# Minibinder design review: a Flavobacteriaceae pRiA4b Orf3-like protein

Target sequence: MIYRFRIVLDAEEDIFRDLELENRSTFEDLHNTIIQSFGLSGHEMATFYVTDDEWNQGEAIALTDMFDEPSRLMDQTTLNDIFTEEQKTALYIYDFLNMWTFFVTCVEEAESVSGVSYPHLVFSHGNVPDEAPPKQYEQADGKSSDLDHESWEDNGYPDDEWY

Starting binder sequence: SEDHYTEEELREIERMARHYGLYDEFRRIFEMMNREQQARFIRFLMKLKRVRGKMSREEFVEKLREPLAFFRRAVEASQARRAQ

A model of the two together, with the target as the first chain:
Amino acid sequence: MIYRFRIVLDAEEDIFRDLELENRSTFEDLHNTIIQSFGLSGHEMATFYVTDDEWNQGEAIALTDMFDEPSRLMDQTTLNDIFTEEQKTALYIYDFLNMWTFFVTCVEEAESVSGVSYPHLVFSHGNVPDEAPPKQYEQADGKSSDLDHESWEDNGYPDDEWY
Amino acid sequence: SEDHYTEEELREIERMARHYGLYDEFRRIFEMMNREQQARFIRFLMKLKRVRGKMSREEFVEKLREPLAFFRRAVEASQARRAQ
Repeated sequence: MIYRFRIVLDAEEDIFRDLELENRSTFEDLHNTIIQSFGLSGHEMATFYVTDDEWNQGEAIALTDMFDEPSRLMDQTTLNDIFTEEQKTALYIYDFLNMWTFFVTCVEEAESVSGVSYPHLVFSHGNVPDEAPPKQYEQADGKSSDLDHESWEDNGYPDDEWY
Repeated sequence: SEDHYTEEELREIERMARHYGLYDEFRRIFEMMNREQQARFIRFLMKLKRVRGKMSREEFVEKLREPLAFFRRAVEASQARRAQ
């Protein structure tokens, strides 16, 4: 079985790629396919967030475990662990400094085609800009990504905490 | 989503960077950034600081160097694109 994804860059212009991946592919496979289809370098940090229908960020699926926190890792999470009949959407954020933001929708499930290699770029629309575009979409509940935690309770660690 | 950091947050990160011998690299990267980038950078480092006690000094220094390299590349790429 394969999933067909529409990946839309958060931008003023209409810029998207349609991708097909086997449903047992990992989120790291999807990350790499997005990077390649949009012509990004792939050398930066990245995270997916599972979302609701209003694009509110939920559980993170991170490329690396930078924070030693309980979160899913991209290379250990298959697409069919997350995408179901009731769960079709995620956000993908590439480069935590510049915040390239992509809307990920699983639009179709189908049988794989014999002789076709997956992942597979199905359709490409729009030119990718040189710089991350200004954000066009705000989260409906006002929450931020994991990097923009609303509560930083760990304020003021003086040098004595370090030893 | 906020484009701000406090002076106290900056001083905390500068103190950490000095403690681990990374202050010059931190300042160089920081000064290349715009305000939004600076806020994101400080917030990331504050989050990373929270896991210091879970590892050795040597492990934590490596955990600091890796994202500094990522942020440096991101800001340098952004500046190179503007110069075109």

The target was a plasmid pRiA4b Orf3-like domain-containing protein from unclassified Flavobacteriaceae. Its site consisted largely of loops, with hydrophobic Met45, Met66, Phe67, Phe96 and Leu97 among acidic residues such as Glu44, Asp68, Glu69 and Glu131. The starting 84-residue minibinder met this surface mainly through helices 3 and 4, while helix 1 lay against target Tyr157 and Trp162.

All structures and binding outcomes here were computed rather than measured. Each round made substitutions in the running best binder and was compared with it.

## The surface around target Met45 and Phe67

Round 1 changed glutamate 2 to proline, histidine 4 to serine and phenylalanine 70 to serine. The set was predicted to be helpful and became the running best. On helix 4, Phe70 had rested against target His43 and Met45, whereas Ser70 hydrogen-bonded to target Glu44, a plausible fit for a partly polar surface. In the binder's opening loop, Pro2 reached target Asp148 and position 4 remained unengaged. Binder Tyr20 and Lys49 lost touch with target Trp162.

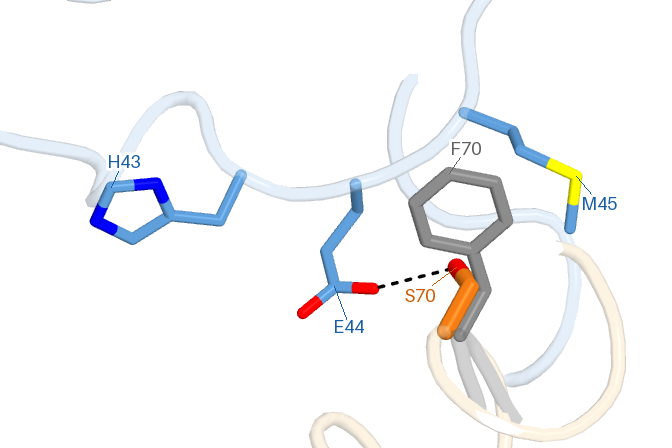
Phenylalanine 70 to serine, with the old side chain gray, the new one orange, and target His43, Glu44 and Met45 blue. Only one of the repeated predictions is pictured each time, with dashes for its possible hydrogen bonds; the discussion ignores those that don't recur across predictions.

Round 2 changed phenylalanine 44 to tyrosine, which made the design less likely to bind, by the model, and was dropped. From helix 3, Phe44 had nestled among target Met45, Met66, Phe67 and Phe96. The variant could not be placed reliably, perhaps because this particular packing arrangement did not accommodate an added hydroxyl.

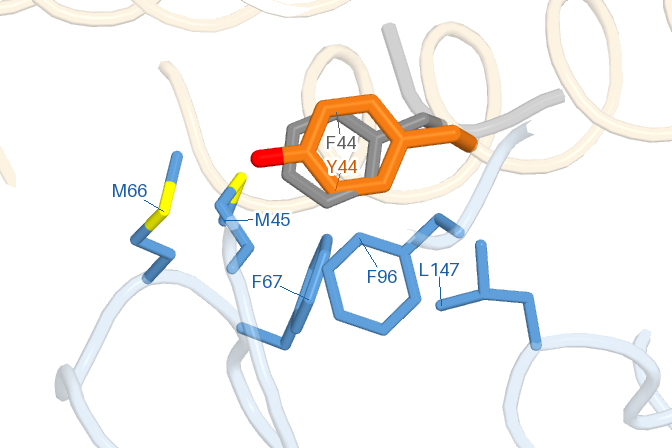
Phenylalanine 44 to tyrosine, with target Met45, Met66, Phe67 and Phe96.

In round 3, lysine 54 to arginine was predicted to be very harmful and was discarded. Lys54, on helix 3, had formed a salt bridge with target Asp68. Arginine kept the positive charge in a broader group, yet no dependable complex emerged. The contacts did not explain so large an effect.

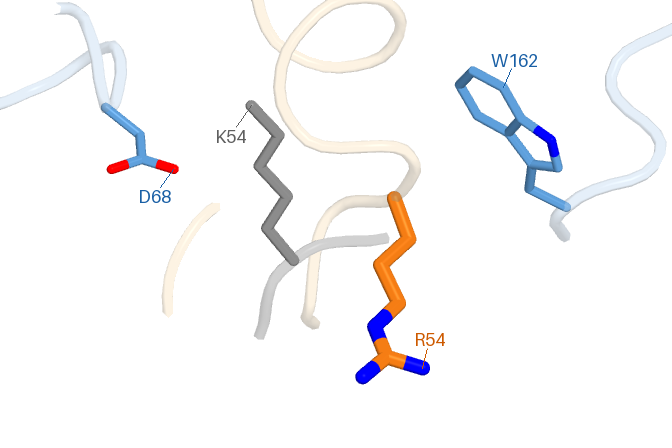
Lysine 54 to arginine, overlaid on the earlier pose beside target Asp68 and Trp162.

Round 4 combined phenylalanine 41 to glutamine, leucine 48 to arginine and arginine 82 to phenylalanine. By the model, binding became far less likely, and the running best stood. Binder Phe41 had grazed target Leu97, Leu48 had leaned on target Phe67, and Arg82 had paired with target Glu131. The variant's placement was uncertain, but putting a charge against an aromatic ring and removing a salt bridge could both have hurt.

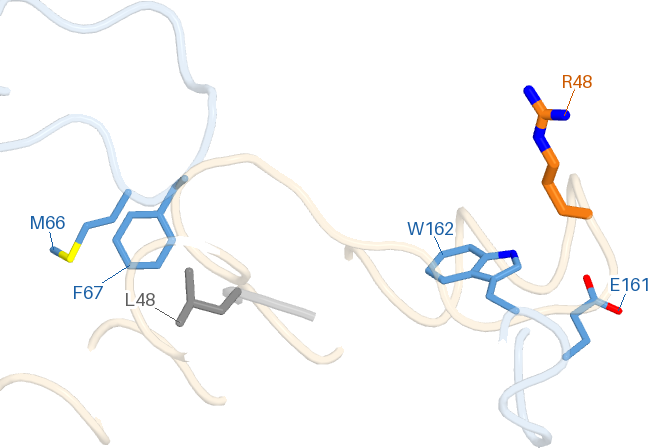
Leucine 48 to arginine, overlaid on the earlier pose near target Met66 and Phe67.

Round 5 changed glutamine 37 to glutamate, phenylalanine 44 to aspartate, arginine 73 to leucine and alanine 74 to serine. These were predicted to be strongly harmful together and were not kept. Binder Gln37 and Ala74 had touched target Leu97, while Arg73 had bonded to the target's His43 backbone and Glu44. No clear binding arrangement remained. Extra negative charge probably suited the acidic site poorly, especially where aspartate replaced a ring surrounded by hydrophobic residues.

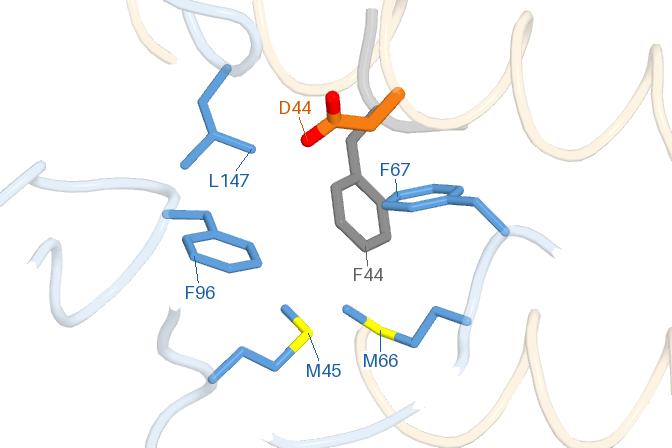
Phenylalanine 44 to aspartate, overlaid on the earlier pose among target Met45, Met66, Phe67 and Phe96.

## The target's Leu97 loop and nearby contacts

Round 6 changed phenylalanine 44 to tyrosine, proline 67 to leucine and alanine 74 to serine. The design was far more likely to bind, by the model, and became the running best. In a shifted pose, binder Ser74 kept alanine's contact with target Leu97 and added hydrogen bonds to target Asp95 and Asn98. Binder Leu67 stayed on target Met45 and traded target Met66 for Phe67; removing proline may also have steadied helix 4. Binder Tyr44 retained target Phe67 and Phe96 but left the methionines, and binder Arg40 and Val75 gained contact with target Leu97.

Since tyrosine alone had been unfavorable, its effect apparently depended on its neighbors or was outweighed by them.

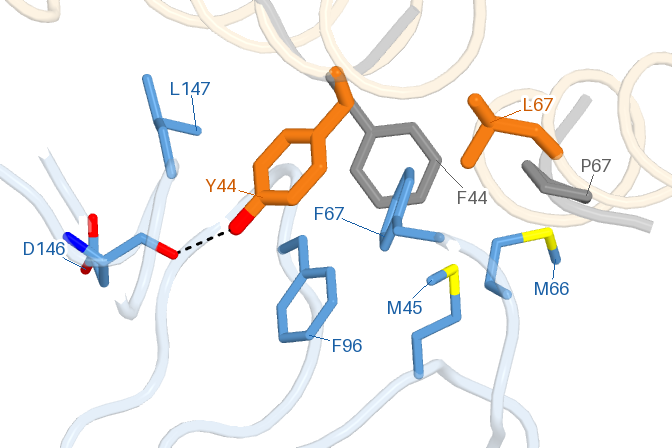
Phenylalanine 44 to tyrosine and proline 67 to leucine, with target Met45, Met66, Phe67 and Phe96.

Round 7 brought glutamine 37 to arginine, valine 51 to methionine, serine 74 to asparagine and arginine 81 to tyrosine. Predicted to be very harmful, the set was dropped. Binder Gln37 and Ser74 had both hydrogen-bonded to target Asn98, Arg81 had held the backbone of target Asp130, and Val51 had only brushed target Phe67. The variant found no convincing position, possibly because larger side chains at 37 and 74 crowded the target loop.

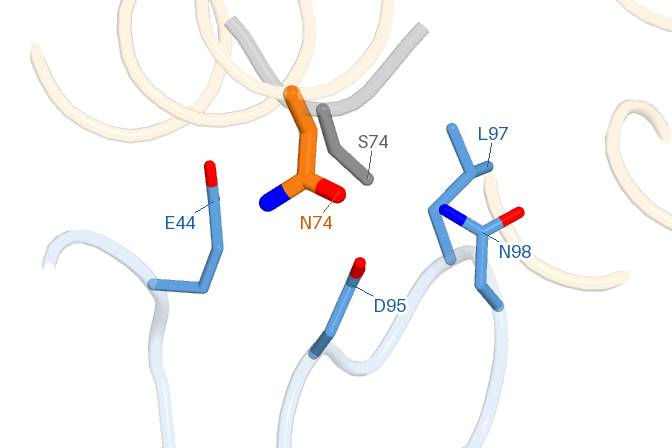
Serine 74 to asparagine, overlaid on the earlier pose with target Glu44, Asp95, Leu97 and Asn98.

Round 8 changed methionine 33, glutamate 66 and phenylalanine 71, each to glutamine. The model rated this variant much less likely to bind, and it was set aside. Binder Met33 and Phe71 had covered target Leu97, with Phe71 also meeting target Phe96, while Glu66 had skimmed target Met66. No reliable structure resulted, but polar amides were probably poor replacements for that hydrophobic cover.

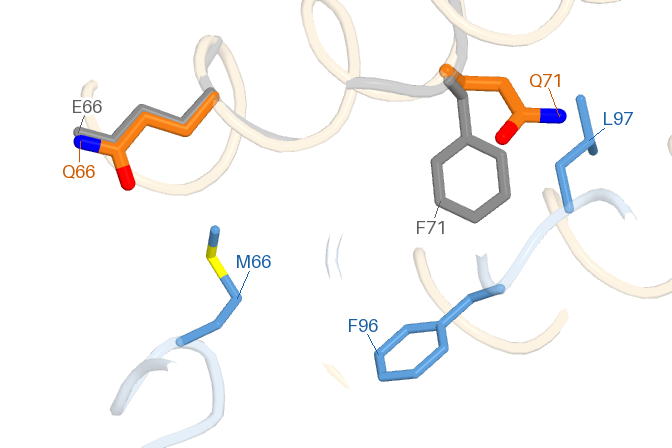
Phenylalanine 71 and glutamate 66 to glutamine, overlaid on the earlier pose with target Met66, Phe96 and Leu97.

In round 9, glutamate 66 to leucine, phenylalanine 71 to leucine and arginine 82 to glutamine were predicted to be harmful and were not retained. Binder Leu71 still reached target Leu97 but no longer Phe96, suggesting that size mattered as well as hydrophobicity. Binder Gln82 replaced the salt bridge to target Glu131 with a hydrogen bond, and Leu66 made only glancing contact with target Met45 and Met66.

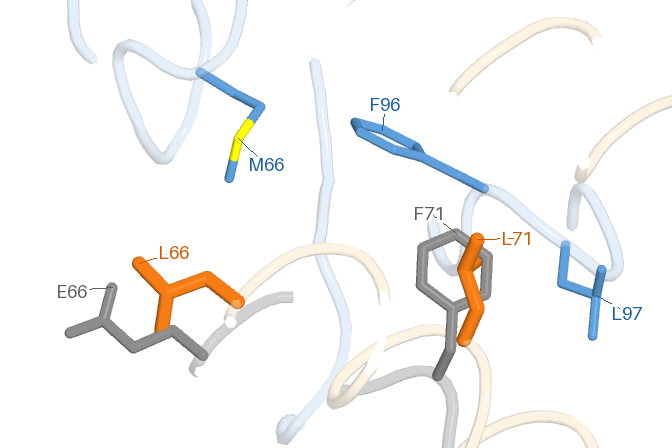
Phenylalanine 71 and glutamate 66 to leucine, beside target Met66, Phe96 and Leu97.

## Along binder helices 3 and 4

Round 10 changed lysine 47 to isoleucine, lysine 63 to phenylalanine and glutamate 66 to arginine. Binding was far less likely, by the model, so the running best stayed. Binder Lys47 had lain on target Phe67 and paired with target Glu69, while Lys63 had contacted target Met66 and the Asp65 backbone. The variant could not be positioned with confidence. Each lysine had offered a nonpolar stem and a bonding tip, a combination that its replacement lacked.

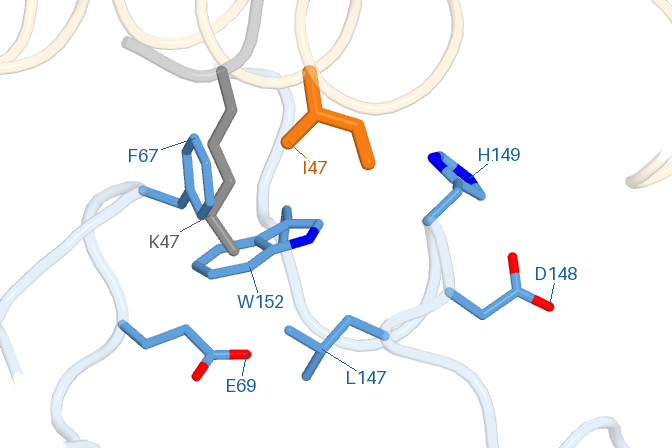
Lysine 47 to isoleucine, with target Phe67, Glu69 and Trp152.

Round 11 combined arginine 43 to glutamine, leucine 48 to tyrosine, glutamate 66 to valine and arginine 73 to glutamate. The combination was predicted to be harmful and was discarded. Binder Glu73 gave up arginine's hydrogen bond to the target His43 backbone and sat near target Glu44, where repulsion was plausible. Binder Tyr48 reached target Met66 as well as Phe67, but binder Phe71 and Val75 lost target Phe96 and Leu97, respectively. Positions 43 and 66 had no lasting partner.

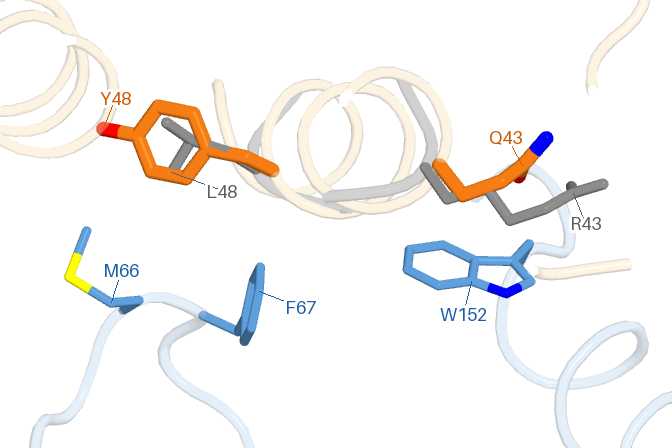
Leucine 48 to tyrosine and arginine 43 to glutamine, with the old binder overlaid on the new pose near target Met66, Phe67 and Trp152.

Round 12 changed arginine 40 to asparagine, a substitution predicted to be helpful and carried forward. The shorter helix 3 residue preserved the hydrogen bond to the target Leu97 backbone but released target Met99, which binder Tyr44 now touched. A compact amide apparently sufficed for the backbone bond and may have left more room for the tyrosine.

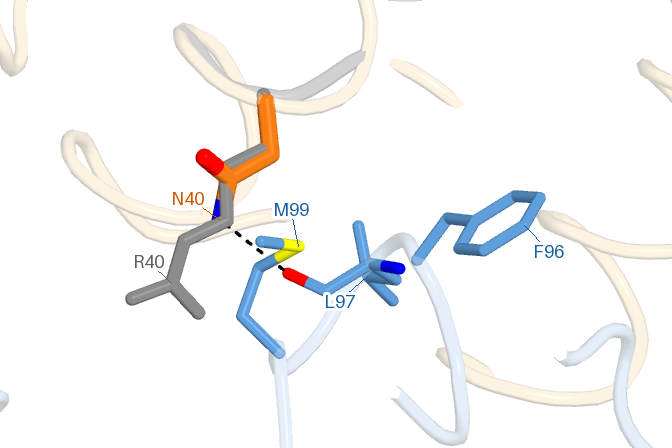
Arginine 40 to asparagine, with the old binder overlaid on the new pose beside target Phe96, Leu97 and Met99.

Round 13 changed arginine 15 to methionine, leucine 48 to isoleucine and arginine 57 to leucine. The result was less likely to bind, by the model, and was dropped. On helix 1, position 15 lost target Tyr157, while position 57 stayed out of contact. Binder Ile48 still met target Phe67, but the pose moved and binder Tyr44 lost target Phe67 and Met99. Isoleucine's different branching may have contributed.

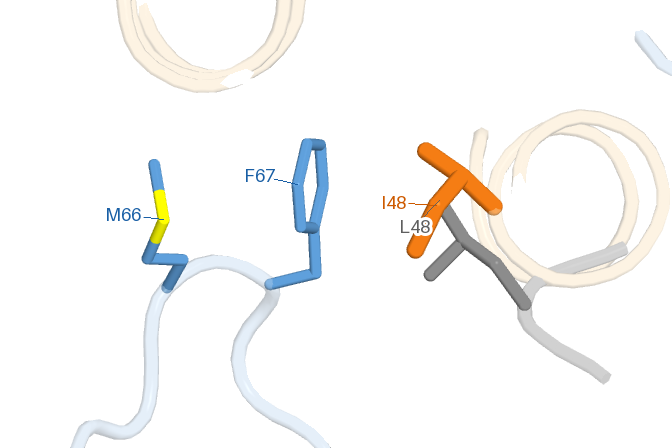
Leucine 48 to isoleucine, with target Met66 and Phe67.

Round 14 brought phenylalanine 41 to valine, valine 51 to glycine, glutamate 66 to threonine and alanine 77 to glutamate. Together they were predicted to be helpful, giving a new running best. Binder Val41, Gly51 and Thr66 only grazed the target, and Glu77 approached the like-charged target Glu44, so their own contacts did not explain the gain. It may have come from a shift in pose, which let binder Lys47 hydrogen-bond to target Tyr49 and brought binder Asn40 onto target Met99.

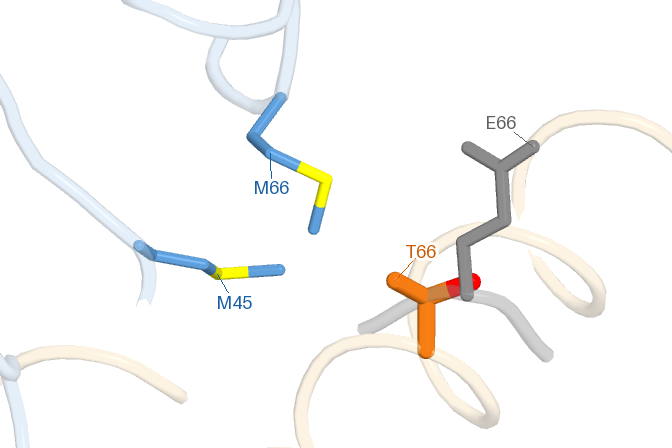
Glutamate 66 to threonine, with target Met45 and Met66.

## The target's C-terminal tail and Met99

Round 15 changed arginine 15 to threonine, tyrosine 20 to arginine, lysine 54 to glutamate and valine 75 to alanine. By the model, this design was less likely to bind, and it was not kept. Reversing the charge at 54 removed the salt bridge to target Asp68, a likely cost. The pose shifted, the shorter Thr15 missed target Tyr163, and Ala75 scarcely reached target Leu97. Binder Arg20 offered only a faint contact with target Glu161.

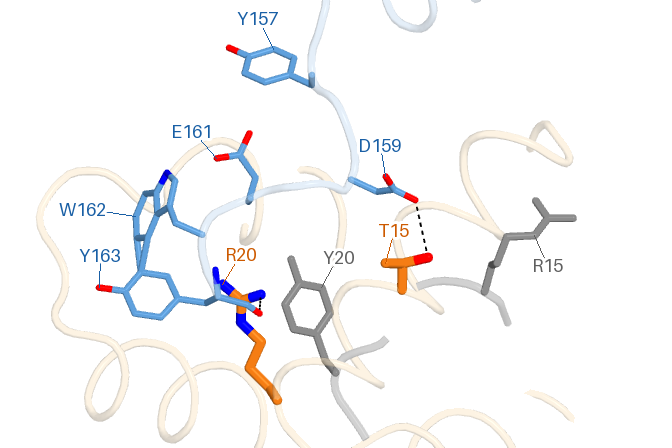
Tyrosine 20 to arginine and arginine 15 to threonine, with target Tyr157, Glu161, Trp162 and Tyr163.

In round 16, tyrosine 44 to lysine, arginine 52 to tyrosine and serine 70 to threonine were predicted to be very harmful and were discarded. Binder Lys44 still lay against target Phe67 and Phe96 but lost Met99, and its charge was probably costly in those hydrophobic surroundings. Binder Thr70 lacked serine's hydrogen bond to target Glu44. New contacts from binder Tyr52 to target Tyr157 and Glu161 evidently did not compensate.

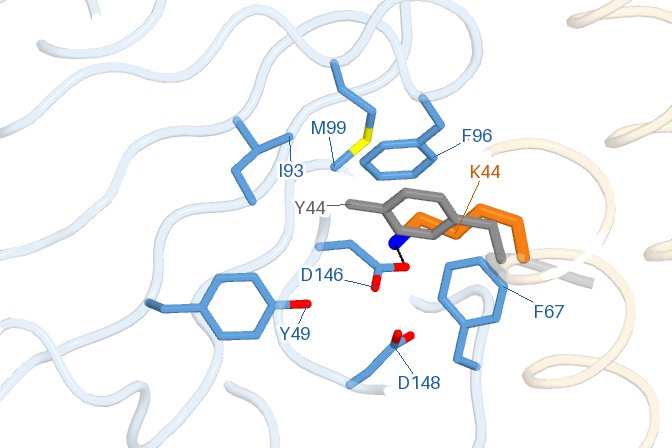
Tyrosine 44 to lysine, with target Tyr49, Phe67, Ile93, Phe96 and Met99.

Round 17 changed serine 1 to alanine, methionine 33 to isoleucine, asparagine 34 to aspartate and arginine 43 to tyrosine. The model found binding more likely, and the set was kept. Binder Ala1 gained contact with target Met99, and Ile33 maintained the hydrophobic cover on target Leu97. Neither position 34 nor 43 engaged steadily. Elsewhere, binder Ser74 gained a backbone hydrogen bond with target Glu44, and binder Glu77 bonded to target Ser41. No single substitution could be credited.

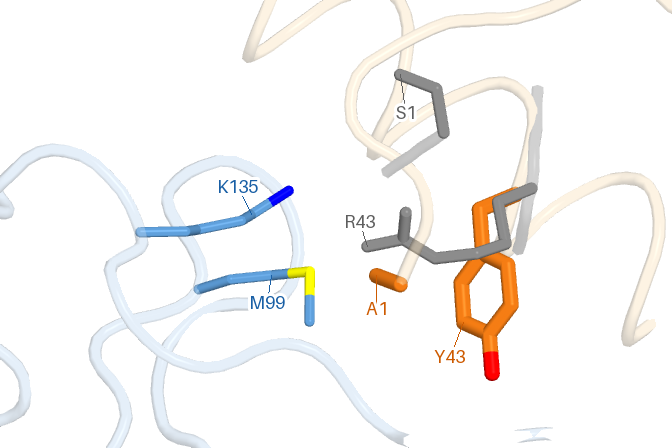
Arginine 43 to tyrosine and serine 1 to alanine, with target Met99 and Lys135.

## The whole interface

The best design carried the substitutions from rounds 1, 6, 12, 14 and 17. By the model, it was far more likely to bind than the starting design, and its interface was confidently predicted.

Final binder sequence: APDSYTEEELREIERMARHYGLYDEFRRIFEMIDREQQANVIYYLMKLKRGRGKMSREEFVEKLRTLLASFRRSVEESQARRAQ

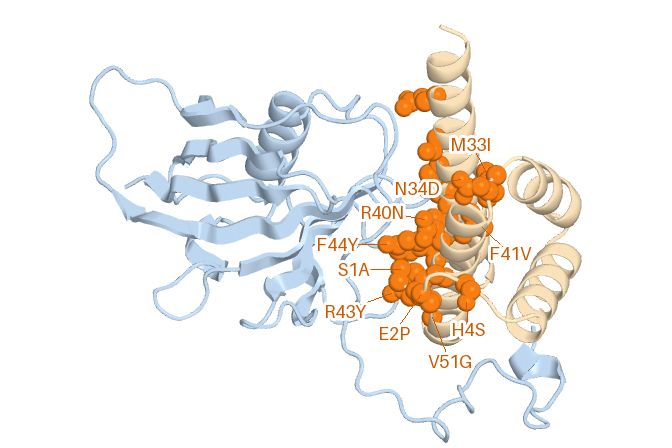
The final complex, with the target pale blue, the binder pale orange and side chains that differ from the start as orange spheres.

The predictions favored hydrophobic cover for target Phe67, Phe96, Leu97 and Met99, supplied by aromatic rings at binder positions 44 and 71, leucine at 48 and a nonpolar residue at 33. Tyrosine at 44 was favored only when it arrived with Leu67 and Ser74. Compact polar residues suited the adjoining loops: binder Asn40 at the target Leu97 backbone, Ser74 and Gln37 at target Asn98, and Ser70 beside target Met45.

Around this core, the predictions favored keeping binder Lys47, Lys54, Lys63, Arg73, Arg81 and Arg82 facing the target's acidic side chains and backbone. They disfavored charge at binder 44 or 48, a smaller or polar residue at 71, glutamate at 54 or 73, and even arginine at 54. Only positions 40, 44 and 54 were changed alone, so the other preferences remained inferences from grouped substitutions.